Antibody Fv variants against a bacterial metal-sulfur cluster assembly factor

Target, the metal-sulfur cluster assembly factor: MTIEEKVFEALTNVIDPELGLPITDMGLVYDVKVNDKQAFIKVTLTTMGCPLAGAITEQAREAAEALDEIESASVELVWDPPWSVEMMSDEARMRLGML

Starting Fv: VH: EVQLVESGGGLVQPGGSLRLSCAASGFNLSYYVMNWVRQAPGKGLEWVGEINRKVFGGTTHYAESVKGRFTISRDDSKNSLYLQMNSLKTEDTAVYYCARQFGGFFGYINDDNGKPPWGQGTTVTVSS VL: DIVMTQTPLSLSVTPGQPASISCKSSQSLDSGYFPPLLNWVLQKPGQSPQRLIYEVSNRYSGVPDRFSGSGSGTDFTLKISRVEAEDVGVYYCMQSLRRLTFGQGTKLEIK

The site spans the target's C-terminal stretch, from D80 to L99, along with F8, L19, T24, G27, V29, Y30, D31 and K42. It combines helix, strand and loop, with hydrophobic side chains set among mostly acidic charges. Numbering is sequential along each chain and follows no antibody scheme. All structures and binding outcomes here are computed predictions, not measurements.

1. The first mutant carries heavy-chain Y108H, in CDR-H3. The starting design, the initial incumbent, has no reliable pose, so the tyrosine's contacts are unknown. Against the target, Y108H makes for an essentially unchanged binder in the prediction, and the start is retained. The mutant's pose is also uncertain.

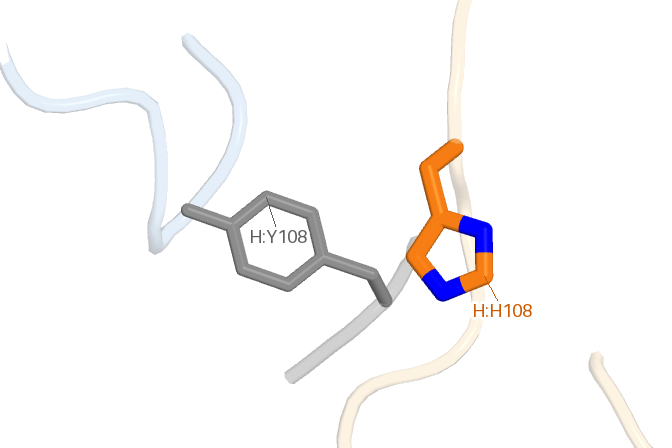
Heavy-chain Y108H, with the old binder laid onto the new pose, the old side chain gray and the new one orange; target residues, blue in close-ups, are too distant to be drawn. Only one of the repeated predictions is pictured each time, with dashes for its possible hydrogen bonds; the description keeps to bonds found in a majority of the models.

2. Heavy-chain F105N and light-chain F34V replace aromatic rings in CDR-H3 and CDR-L1, neither with assignable contacts. Versus the incumbent, this mutant is predicted to be the weaker binder, and it is dropped. It cannot be placed reliably either, and the two mutations' effects cannot be separated.

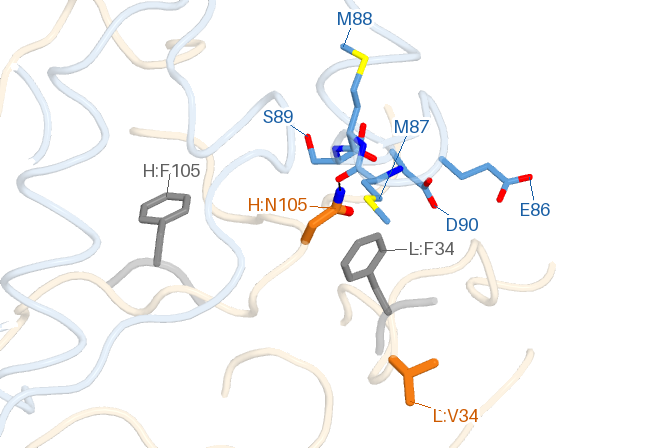
Heavy-chain F105N and light-chain F34V with target E86 through D90, the old binder laid onto the new pose.

3. Heavy-chain Y31R, in CDR-H1, comes with light-chain L97Q, in CDR-L3; the old residues' partners are again unknown. The pair's computed effect on binding is unfavorable, and the start stays. Without a trustworthy pose, contacts offer no explanation.

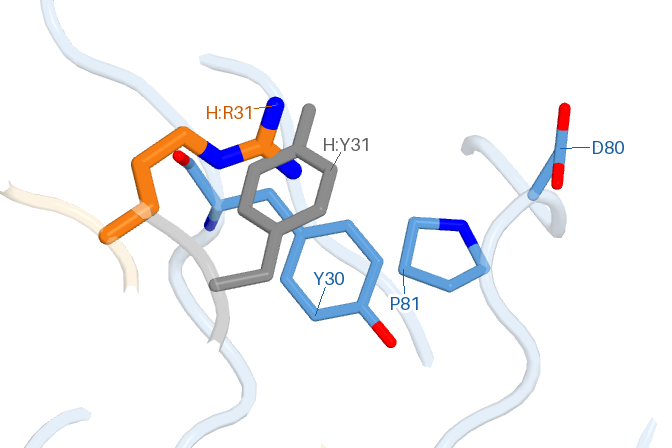
Heavy-chain Y31R with target Y30, D80 and P81.

4. Heavy-chain F105G and N110D remove a ring and add a negative charge in the still unplaced CDR-H3. For the binder carrying both, modelled association is favored over the start, and it becomes the incumbent. A pose emerges in which heavy-chain G105 grazes target W83 and V85, while heavy-chain D110 has no consistent partner. Glycine may give the loop room or flexibility to settle, but neither mutation can be credited alone.

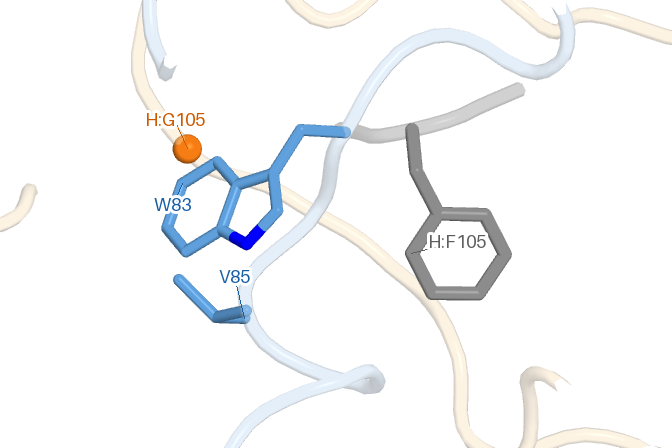
Heavy-chain F105G with target W83 and V85, the old binder laid onto the new pose.

5. Light-chain S31D alters a CDR-L1 serine that brushes target L96 and M98. It makes for a worse predicted binder and is dropped. The pose becomes uncertain again, perhaps because a carboxylate is costly to desolvate beside two nonpolar side chains.

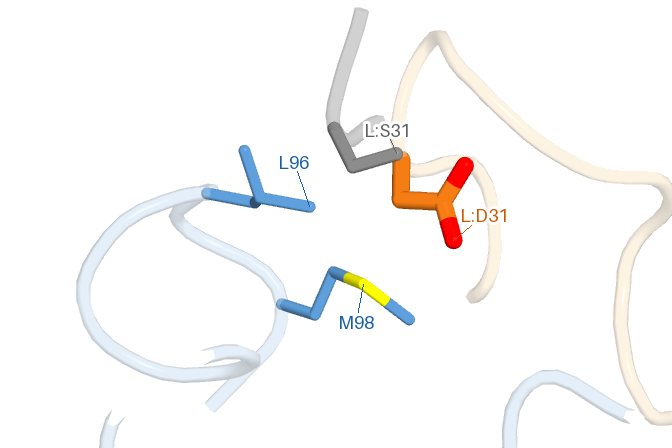
Light-chain S31D with target L96 and M98.

6. Light-chain R98L replaces a CDR-L3 arginine resting against target L99. The mutant is expected to bind about as well as the incumbent, which stays. Leucine keeps the contact, suggesting that arginine's aliphatic stem is what serves here. Heavy-chain Y108 gains a hydrogen bond to the target M48 backbone, and light-chain R99 a salt bridge to target D90, without evident net benefit.

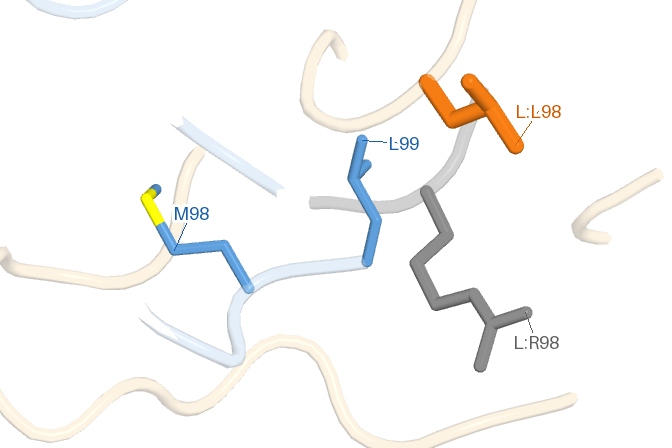
Light-chain R98L with target M98 and L99.

7. Heavy-chain F106Y and Y108M change two CDR-H3 residues: the phenylalanine lies against target T46 and T47, and the tyrosine skims target W83. The predicted effect on binding is about null, and neither is kept. Heavy-chain Y106 meets target T46 and W83, and heavy-chain M108 meets target T47 and P82, apparently trading one packing arrangement for a comparable one.

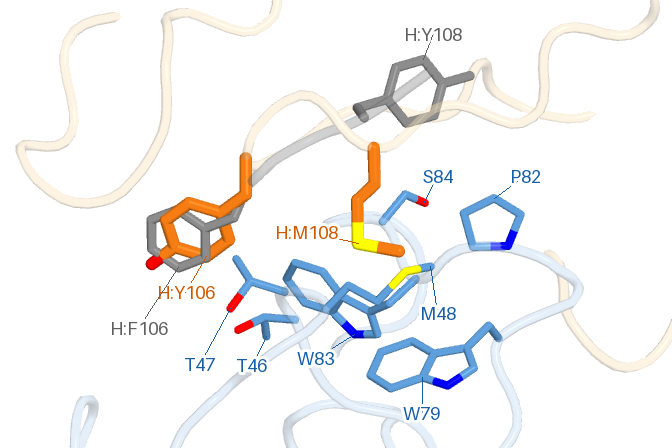
Heavy-chain F106Y and Y108M with target T46, T47, P82, W83 and their neighbors.

8. Heavy-chain N28T changes a CDR-H1 residue with no persistent target contact. Computed association is favored over the incumbent, and N28T is carried forward. Threonine has no persistent contact either, but in CDR-H2, heavy-chain R53 gains a hydrogen bond to the target G27 backbone and heavy-chain V55 settles onto target Y30 and D31. Light-chain Y33 leaves target L96. The benefit is presumably indirect, perhaps through the seating of neighboring loops.

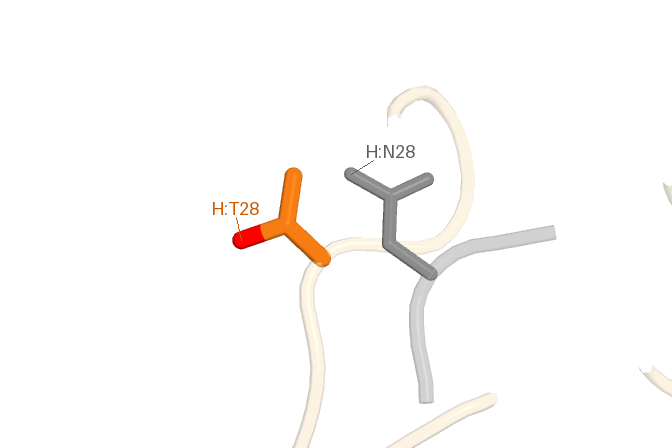
Heavy-chain N28T, with no target residue near enough to be drawn.

9. Heavy-chain G105H adds a side chain where glycine lightly touches target W83 and S84. Against the target, it makes for a worse modelled binder, so glycine stays. Histidine packs against both residues and hydrogen-bonds to the target W83 backbone; light-chain Y33 regains target L96, while light-chain R98 loses target M94. These contacts do not readily explain the decline. The loop may need glycine's small size or backbone freedom more than an extra bond.

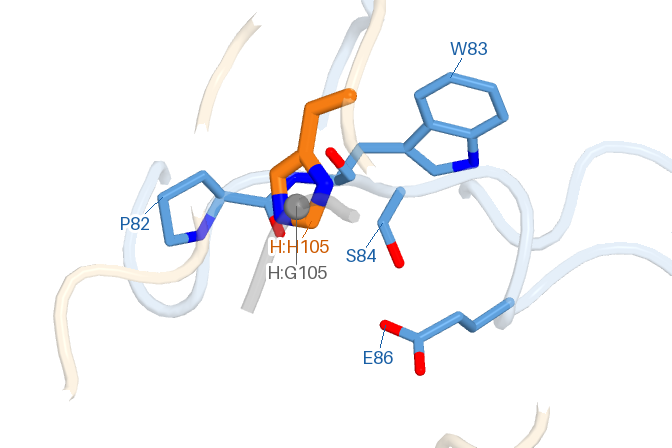
Heavy-chain G105H with target P82, W83, S84 and E86.

10. Heavy-chain Y31N replaces a ring nestled against target Y30, D31 and P81. Versus the incumbent, the mutant is predicted to be a far weaker binder and is dropped. Asparagine only grazes target Y30. Heavy-chain V55 also loses target Y30 and D31, and heavy-chain F56 loses target F8, although the light chain gains packing on target L96 and M98. The broad ring probably anchors this side of the interface against tyrosine and proline, as a short amide cannot.

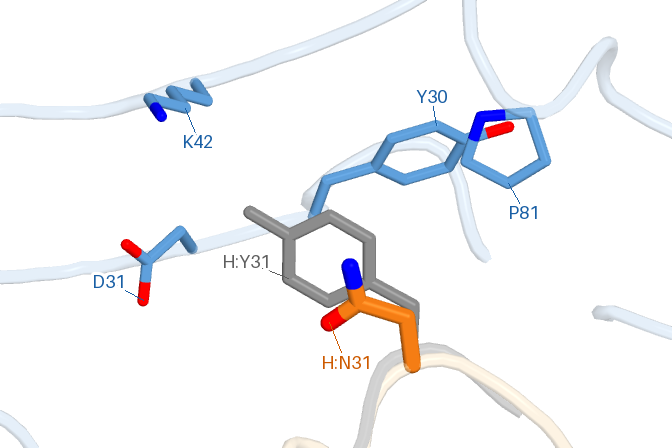
Heavy-chain Y31N with target Y30, D31, K42 and P81.

11. Heavy-chain Y31G removes the same ring, while light-chain D30N neutralizes a CDR-L1 residue in glancing contact with target L96 and G97. The computed effect on binding is strongly unfavorable, and both are dropped. No reliable pose remains. Given mutant 10, loss of the tyrosine is the likely cause, though light-chain D30N may contribute.

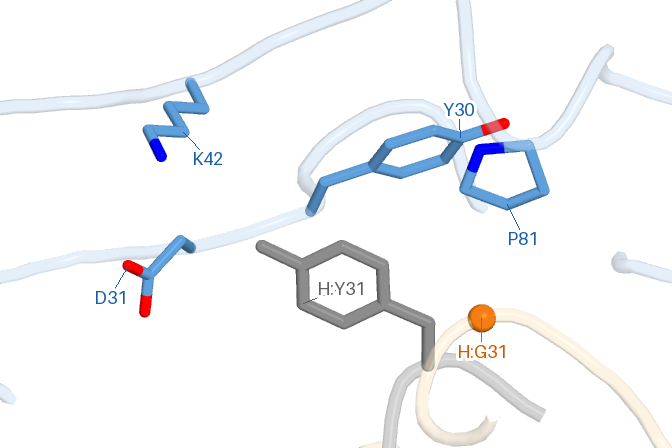
Heavy-chain Y31G with target Y30, D31, K42 and P81.

12. Heavy-chain R53Q replaces an arginine that hydrogen-bonds to the backbone of target G27, V29 and M87 and also leans on that methionine. Predicted association is favored over the incumbent, and R53Q is carried forward. Glutamine keeps only the bond to target M87. Heavy-chain F102 gains a backbone hydrogen bond to target E86, and heavy-chain E50 no longer sits close to the like-charged target D90. Light-chain S31 and Y33 pick up target M98 and L96 respectively, while light-chain F34 and R98 release target L96 and M94. The shorter, neutral side chain may let the whole interface seat more comfortably.

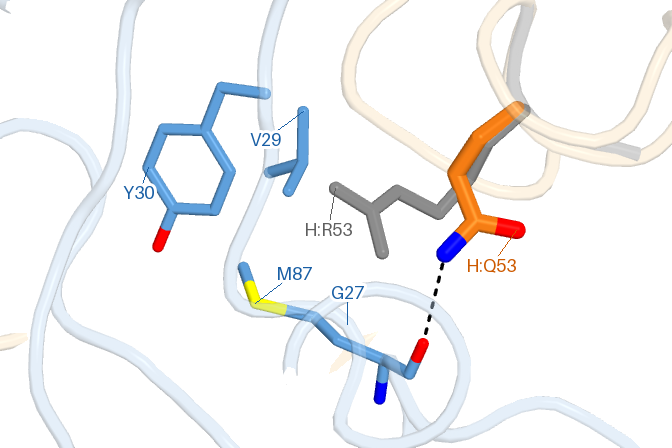
Heavy-chain R53Q with target G27, V29, Y30 and M87.

13. Heavy-chain Y108L replaces a tyrosine that now rests on target P82. It makes for a practically unchanged binder in the model and is not adopted. Leucine scarcely reaches the proline. Together with mutants 1 and 7, this suggests a tolerant position.

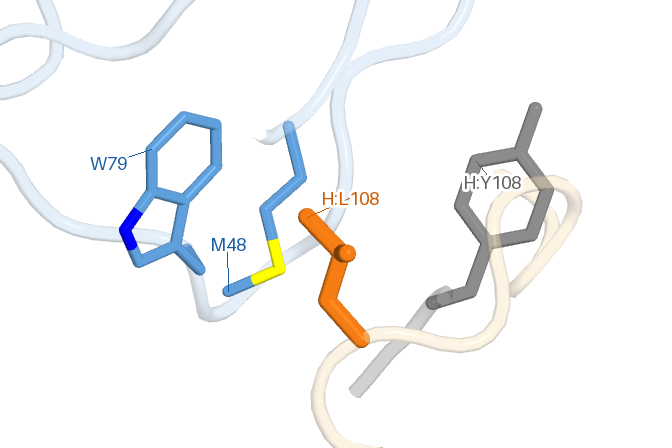
Heavy-chain Y108L with target M48 and W79, the old binder laid onto the new pose.

14. Heavy-chain F56Q replaces a CDR-H2 ring lying against target F8 and S89. The mutant is expected to be about as good a binder as the incumbent, which stays. Glutamine instead hydrogen-bonds to the target T24 backbone, which may offset the lost packing.

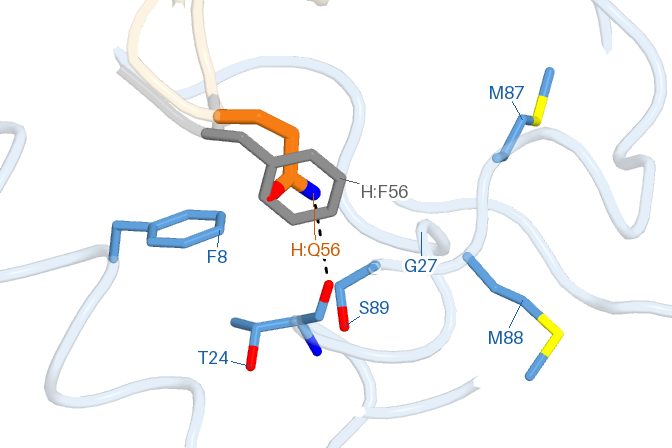
Heavy-chain F56Q with target F8, T24, S89 and their neighbors.

15. Heavy-chain F102E replaces a CDR-H3 residue that covers target E86 and M87 and makes a backbone hydrogen bond to the former. The predicted effect on binding is strongly unfavorable, and phenylalanine stays. The new glutamate hardly contacts target E86, and light-chain S31 and L97 lose their packing at the target's M98–L99 tail. New contacts from heavy-chain Q101 to target E86 and heavy-chain F56 to target T24 do not compensate. Lost ring packing and repulsion between carboxylates probably both count.

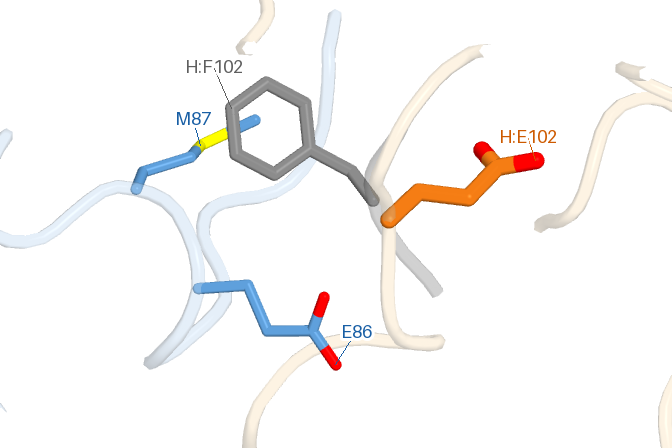
Heavy-chain F102E with target E86 and M87.

16. Heavy-chain F102H changes the same ring over target E86 and M87, while light-chain F34I replaces one lodged among target L19, W83, V85 and M88. Modelled association is disfavored relative to the incumbent, and neither is kept. Histidine shifts to target P82, packing there and bonding to its backbone; isoleucine reaches only target V85 and L96. The same tail contacts disappear, and heavy-chain E50 again nears target D90, though heavy-chain Q101 and F106 gain packing on target E86 and W83. Both phenylalanines plausibly fit their patches better, but the cost cannot be apportioned.

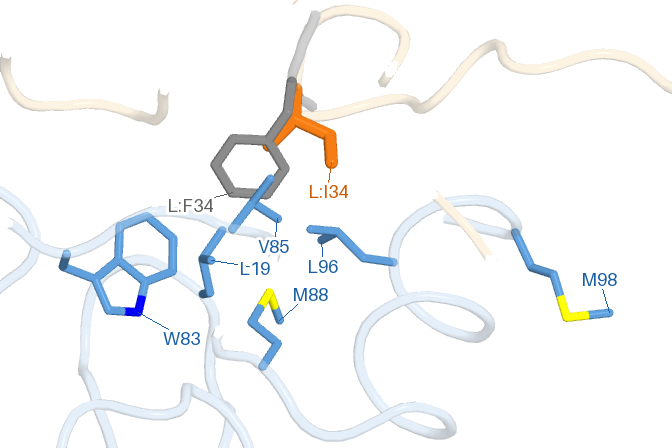
Light-chain F34I with target L19, W83, V85, M88, L96 and M98.

The best design overall is mutant 12, carrying heavy-chain N28T, R53Q, F105G and N110D. It is predicted to bind far better than the start, with moderate confidence in the modelled interface.

Final Fv: VH: EVQLVESGGGLVQPGGSLRLSCAASGFTLSYYVMNWVRQAPGKGLEWVGEINQKVFGGTTHYAESVKGRFTISRDDSKNSLYLQMNSLKTEDTAVYYCARQFGGGFGYIDDDNGKPPWGQGTTVTVSS VL: DIVMTQTPLSLSVTPGQPASISCKSSQSLDSGYFPPLLNWVLQKPGQSPQRLIYEVSNRYSGVPDRFSGSGSGTDFTLKISRVEAEDVGVYYCMQSLRRLTFGQGTKLEIK

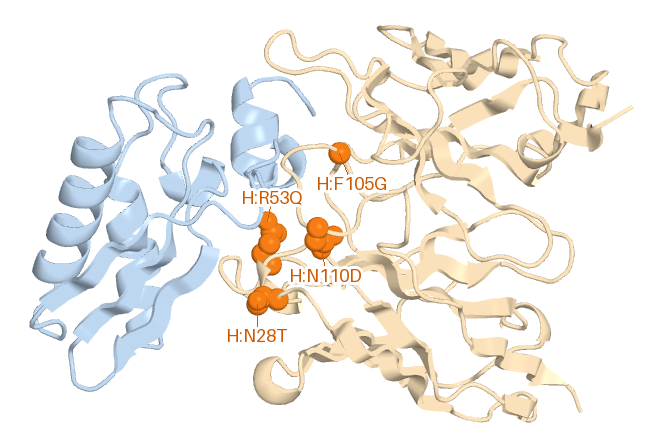
The final complex, with the target pale blue, the binder pale orange and the side chains that differ from the start as orange spheres.

The predictions most clearly favor aromatic rings at heavy-chain Y31, against target Y30, D31 and P81, and heavy-chain F102, against target E86 and M87. Light-chain F34 appears to suit the hydrophobic patch around target W83 and V85, and light-chain L97 the target's M98–L99 tail, though neither is mutated alone. Hydrogen bonds complete the modelled interface: heavy-chain F102 and G103 and light-chain S96 engage target E86, and light-chain S96 and L97 engage target R93.

Around this core, the predictions favor heavy-chain Q53 against the target backbone, heavy-chain T28 outside the contact surface, and heavy-chain G105, with the contribution of its companion D110 unresolved. Heavy-chain 56 and 108 and light-chain 98 tolerate the substitutions tried. The predictions disfavor shrinking heavy-chain 31, adding bulk at heavy-chain 105, and placing acidic side chains beside target E86 or the nonpolar L96 and M98.